User: The target is a DinB family protein from Taibaiella, possibly just one domain of it: MSGQIQQWQQQIDEVTHNFREEFGTLNAEELNRKPNGSTWSIAENMEHLISVNDSYFPIVEQLKAGSYKTPFLGKSAFFVKFMGNTLLKSVAPDRKKKMKTFPVWEPKNGSVNPDILQAFVKHQGALKKLVAESEPFLQRGTVISSPANRNIVYTLERAFEVIIAHEQRHFNQASEVMDAIFVNQYKYDI

The starting design is this nanobody, numbered sequentially along its chain: QVQLQESGGGSVQAGGSLKLSCAASGRGLSNYIMGWFRQAPGQDREFVATINENGEPDYADSVKGRFTISRDNAKNTGYLQMNSLKPEDTAVYYCAAIGLGYGDVSGLELYWGQGTQVTVSS

A model of the two together, with the target as the first chain:
Amino acid sequence: MSGQIQQWQQQIDEVTHNFREEFGTLNAEELNRKPNGSTWSIAENMEHLISVNDSYFPIVEQLKAGSYKTPFLGKSAFFVKFMGNTLLKSVAPDRKKKMKTFPVWEPKNGSVNPDILQAFVKHQGALKKLVAESEPFLQRGTVISSPANRNIVYTLERAFEVIIAHEQRHFNQASEVMDAIFVNQYKYDI
Amino acid sequence: QVQLQESGGGSVQAGGSLKLSCAASGRGLSNYIMGWFRQAPGQDREFVATINENGEPDYADSVKGRFTISRDNAKNTGYLQMNSLKPEDTAVYYCAAIGLGYGDVSGLELYWGQGTQVTVSS
Repeated sequence: MSGQIQQWQQQIDEVTHNFREEFGTLNAEELNRKPNGSTWSIAENMEHLISVNDSYFPIVEQLKAGSYKTPFLGKSAFFVKFMGNTLLKSVAPDRKKKMKTFPVWEPKNGSVNPDILQAFVKHQGALKKLVAESEPFLQRGTVISSPANRNIVYTLERAFEVIIAHEQRHFNQASEVMDAIFVNQYKYDI
Repeated sequence: QVQLQESGGGSVQAGGSLKLSCAASGRGLSNYIMGWFRQAPGQDREFVATINENGEPDYADSVKGRFTISRDNAKNTGYLQMNSLKPEDTAVYYCAAIGLGYGDVSGLELYWGQGTQVTVSS
């Protein structure tokens, strides 16, 4: 197992720990509470992460089966580098500008999973396994299309870098939601 | 928004030359990567050449040494000089441009021209 894969797995574990430590005592109503109509709940941030990350699993299955077709835009090193670098910058954990997601990855109205944190923790275990199973394709520099848009191309290595950074970003967003919800509750205590 | 229009296609005998142009309108492309792709009948579209915003080119192996990509940002135009043409170069040639409209992946802009036919007879 390469040092890069071990580092990514450690980073996944750190994010999982942070979600459990910060949000593990919240009940389902608190996890689903929205600070306003246009801001995602803590649960919606986790649901979004699961949705985005899960969309990569079929790509890796197709790579393992030898049935994945290399995108023709991926033959241009400049397009691959440009799109990959831009995607990584767009999910940076310290980026202040809100980013629209693709419709396929938007959370549904409200969360229907009362155990979303348990589902997220289980998902994180599957994600670590996916990263480890991808080693041969990482070594080959395999290029993929985004699951959300076939015209967006980048290396599988860049995709995992994006997944990791994206998780930290949404942990930060969920922490801000928690602060917004519970800081208002304390404003009237003397 | 950007519109791309190719020109310079046509018929030529093997060993001949053609120069394709790709004129952009609507927005300047100085920050865009420009490229040429081609599609023969019954085949997938394939990469020919790209040139980044700094003027650095990249080529498919099948055209290296014969084709030269260039750009003139002042004229908002890209070019593909095609020399030593072979019958297998026969295809519709498409100009492409890629850039970011709003500085993130949700604002990714990918534009295609309508294509220009290149026919190389033996």

How does it sit on the target?

Reply: It covers a largely hydrophobic helical patch. The binder's I33 and I98 lie against the target's F79 and F82, while its framework residues F37 and W112 meet F72 and L73. In CDR2, N52 and D58 rest on the target's F78, and T50 hydrogen-bonds to S76. In CDR3, L108 reaches the target's F82, M83 and I152. All structures and binding outcomes here come from computation, not measurement.

User: Take that as the reference, meaning the best design so far. What happens with N52L, D58R and D104Q together?

Reply: They are predicted to weaken binding sharply. In the reference, N52 and D58 of CDR2 touch the target's F78, and D104 of CDR3 grazes its T86, S90 and M99. The new design has no reliable placement. Losing two negative charges and adding a positive one may suit this lysine-rich region poorly, but no swap can be singled out.

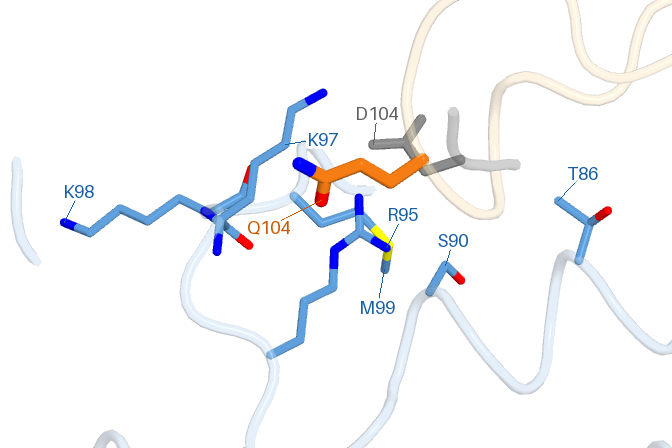
D104Q is overlaid on the reference pose near the target's R95, K97 and M99, with the old side chain gray, the new one orange and target residues blue. Each close-up shows one of several predicted models, with close polar atoms joined by dashes; only those that persist from model to model count as bonds in the text.

User: What about L110T, in CDR3?

Reply: The modelled interaction gets much weaker. L110 sits against the target's N151, and with threonine the binding mode becomes uncertain. A shorter, more polar side chain may fail to fill that space.

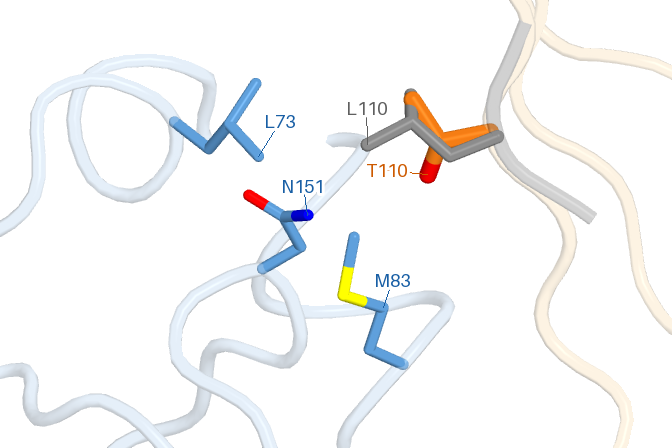
L110T is overlaid on the reference pose by the target's L73, M83 and N151.

User: And E56F and D58F in CDR2, with I98K in CDR3?

Reply: This design underperforms badly in silico. E56 brushes the target's F78, D58 rests on it, and I98 nestles among F79, F82 and M83. The new side chains cannot be placed with confidence. Burying lysine's charge in that oily pocket is a plausible cost, though the phenylalanines could also matter.

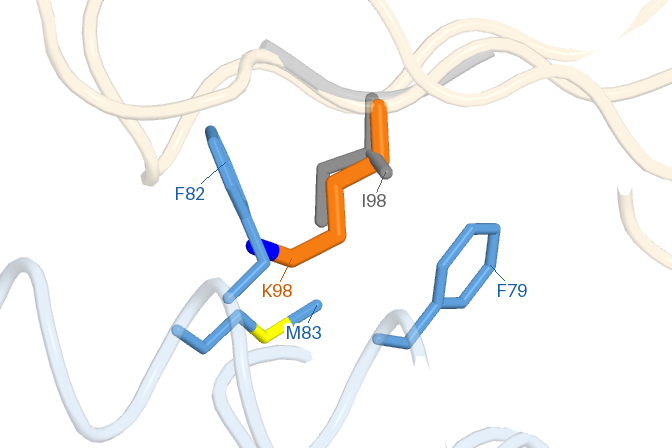
I98K is overlaid on the reference pose among the target's F79, F82 and M83.

User: How does L108N do?

Reply: It is expected to reduce affinity. This CDR3 leucine lies against the target's F82, M83 and I152, and the asparagine design has no dependable pose. Asparagine is similar in size, but its amide needs hydrogen-bond partners that these nonpolar neighbours are unlikely to supply.

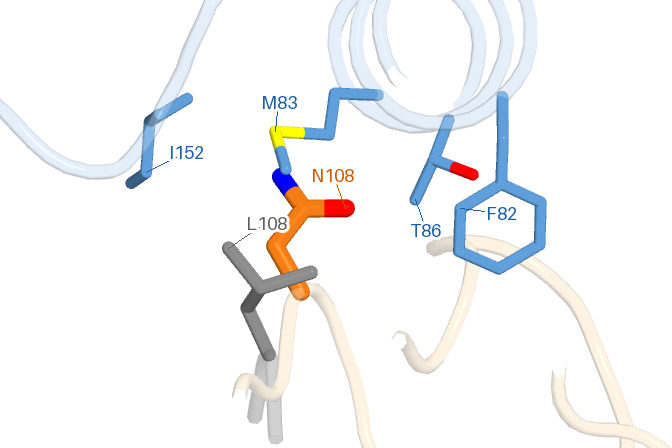
L108N is overlaid on the reference pose beside the target's F82, M83 and I152.

User: Suppose L108N comes with T50G and I98R.

Reply: That combination is predicted to diminish binding greatly, and its pose is unresolved. Glycine lacks the hydroxyl that T50 offers the target's S76, and arginine brings a charge to the site by F79, F82 and M83. The drop exceeds that of L108N alone, so one or both additions probably contribute.

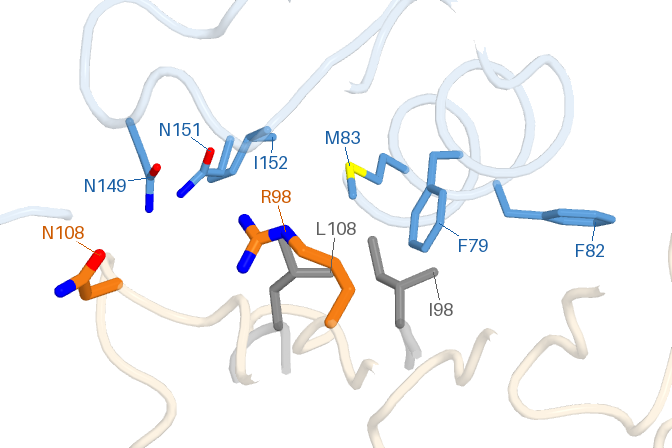
I98R and L108N appear with the target's F79, F82, M83 and I152.

User: What does Y102V do in CDR3?

Reply: It is predicted to strengthen binding, so this design becomes the reference. The tyrosine only skims the target's K97, and the valine makes no lasting target contact. The contacts don't explain the gain, though a smaller side chain might let the loop settle more easily.

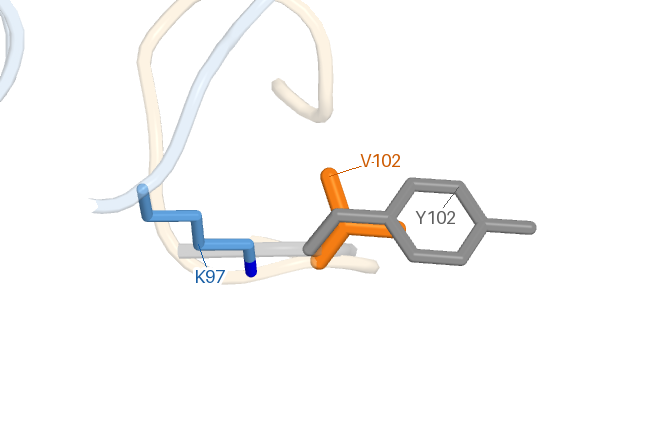
Y102V is shown near the target's K97.

User: With V102 in place, what about N52Q?

Reply: The modelled interaction gets far weaker. N52 lies against the target's F78, whereas the glutamine design finds no trustworthy position. The amide is kept and only one carbon is added, which suggests little spare room beside that ring.

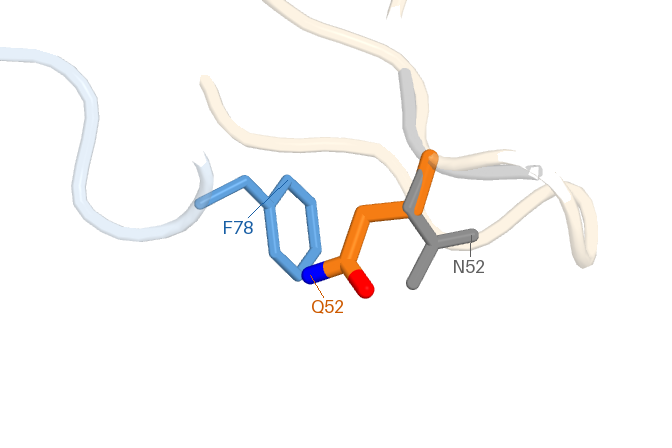
N52Q is overlaid on the reference pose next to the target's F78.

User: How about D58N, I98S and L108E?

Reply: Together they are expected to reduce affinity steeply, and how the design would dock is unclear. D58, beside the target's F78, loses its charge. Positions 98 and 108 both give up hydrocarbon facing the target's F82 and M83, for a small hydroxyl group and an acid. That loss of hydrophobic cover is a likely cause, although the effects cannot be separated.

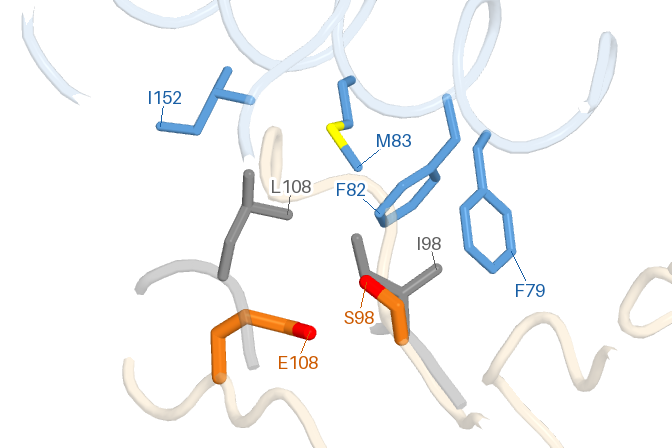
L108E and I98S are overlaid on the reference pose with the target's F79, F82, M83 and I152.

User: What happens with L110I?

Reply: It underperforms by a wide margin in silico. Leucine touches the target's N151, but its isomer yields no credible pose, so hydrophobicity alone seems insufficient. Isoleucine and threonine both branch next to the backbone, which may spoil the fit or the loop's shape here.

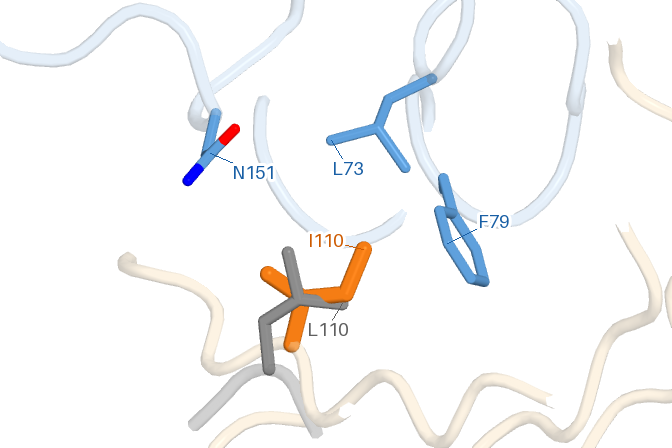
L110I is overlaid on the reference pose by the target's L73, F79 and N151.

User: And P57Y in CDR2, with G99M and L100F in CDR3?

Reply: These swaps are predicted to weaken binding severely. P57 lightly touches the target's F78, G99 grazes F82, and L100 rests on F82 and T86. The new design has no well-defined placement. Every replacement is bulkier, so crowding is possible, as is a change in loop shape from losing proline and glycine.

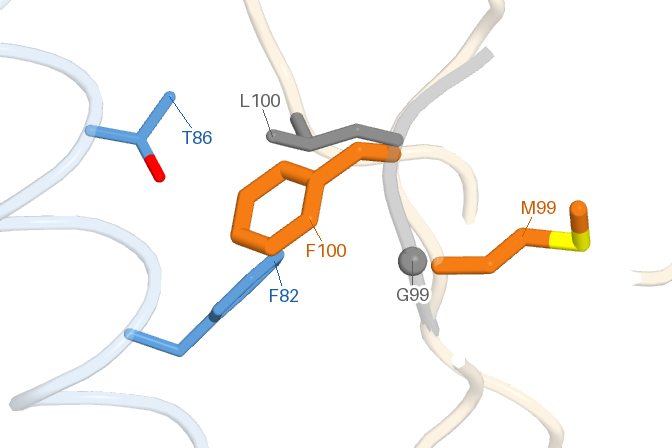
L100F and G99M are overlaid on the reference pose beside the target's F82 and T86.

User: What about T50N, D58R and L108E?

Reply: A large fall in affinity is expected, with no reliable pose. The swaps alter T50, which bonds to the target's S76, reverse the charge beside F78, and put an acid where L108 meets F82, M83 and I152. That last change fits the pattern of L108N, but it is not isolated here.

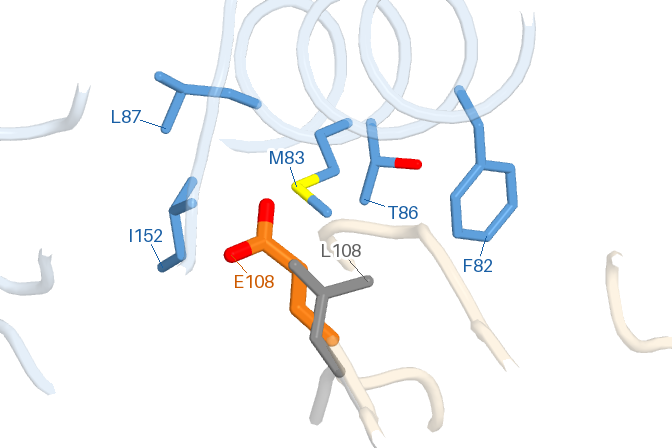
L108E is overlaid on the reference pose among the target's F82, M83 and I152.

User: How does L100T fare?

Reply: It is predicted to boost binding, and joins V102 in the reference. Leucine contacts the target's F82 and T86, while threonine keeps only F82. A lost contact does not account for the improvement, but a compact, partly polar residue may sit more comfortably here.

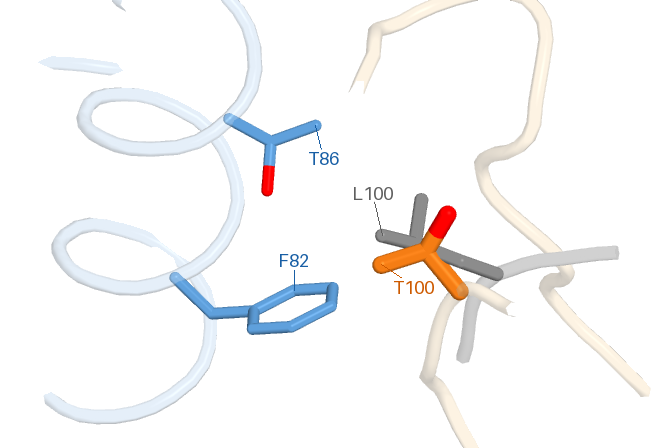
L100T is shown with the target's F82 and T86.

User: What about I98V, G99D and G103T, all in CDR3?

Reply: This design outperforms the reference in silico and replaces it, carrying all three swaps forward. V98 keeps isoleucine's contacts with the target's F79, F82 and M83, and D99 grazes F82 as glycine does. Position 103 goes from brushing the target's T86 and K89 to brushing T86, S90 and R95.

Elsewhere, the binder's V102 now reaches the target's F82, and its V105 settles against S90, adding a backbone hydrogen bond. Replacing two flexible glycines may help organize the loop, but the gain belongs to the set.

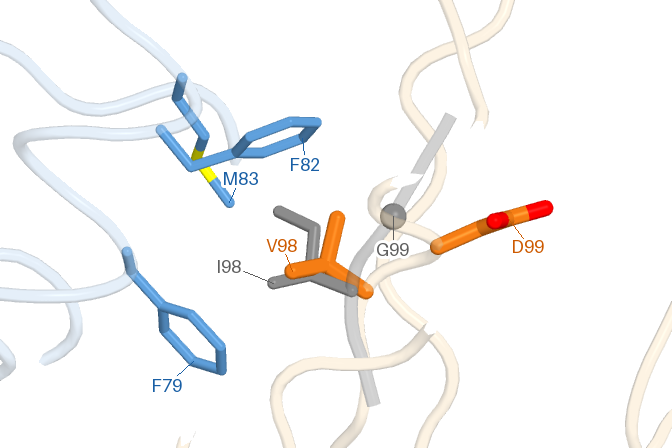
I98V and G99D appear with the target's F79, F82 and M83.

User: And S106T, in the same loop?

Reply: Predicted binding is essentially unchanged, so the reference keeps S106. Serine has no persistent target contact, while threonine touches the target's F102. An extra contact need not bring a benefit.

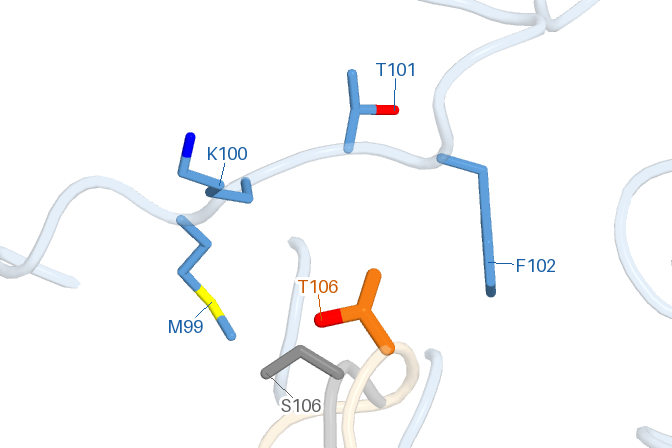
S106T is shown near the target's M99, K100, T101 and F102.

User: What do T50F, P57I and L108T do?

Reply: The modelled interaction gets much weaker, and the swaps are dropped. F50 still touches the target's S76 and F79 but cannot make threonine's hydrogen bond, and I57 loses proline's light touch on F78. T108 gives up leucine's contacts with the target's F82, M83, T86 and I152, forming a backbone hydrogen bond with N149 instead.

The pose also shifts: the binder's I33 leaves F78, and its V98 and V102 leave F82. The new bond seems a poor exchange for so much hydrophobic contact, though no single swap can be blamed.

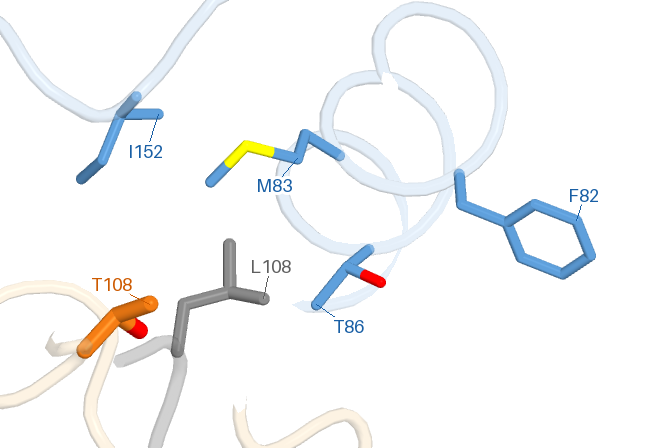
L108T is shown with the target's F82, M83, T86 and I152.

User: Which design is best overall?

Reply: The one carrying I98V, G99D, L100T, Y102V and G103T, all in CDR3. It is predicted to bind far more strongly than the start, with a confidently modelled interface. Its sequence is: QVQLQESGGGSVQAGGSLKLSCAASGRGLSNYIMGWFRQAPGQDREFVATINENGEPDYADSVKGRFTISRDNAKNTGYLQMNSLKPEDTAVYYCAAVDTGVTDVSGLELYWGQGTQVTVSS

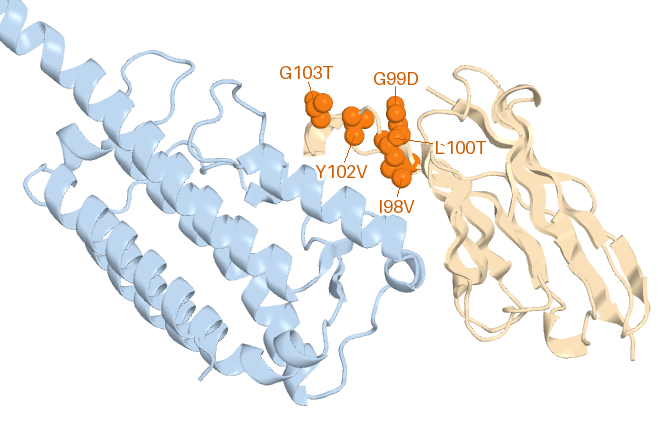
The whole final complex has the target in pale blue, the binder in pale orange and side chains that differ from the start as orange spheres.

User: So what does this target want from a binder?

Reply: The predictions favor nonpolar cover over the target's F72, L73, F79, F82 and M83. In the best design, the binder's I33, F37, V98, L108, L110 and W112 provide it. They favor leucine at both 108 and 110, a compact hydrophobic residue at 98, and modest side chains at 100 and 102, where threonine and valine touch F82.

Polar contacts surround that core. The binder's T50 hydrogen-bonds to the target's S76, and D58 to the backbone of A77, while N52 rests on F78. Its D44 forms a salt bridge with the target's K69, and D104 pairs with R95 and K97, although neither acid is tested alone.

The predictions disfavor a polar residue at 108, branching next to the backbone at 110, and lengthening N52. Less certainly, since those swaps only come in groups, they argue against charged or polar side chains at 98 and against replacing T50 or D58.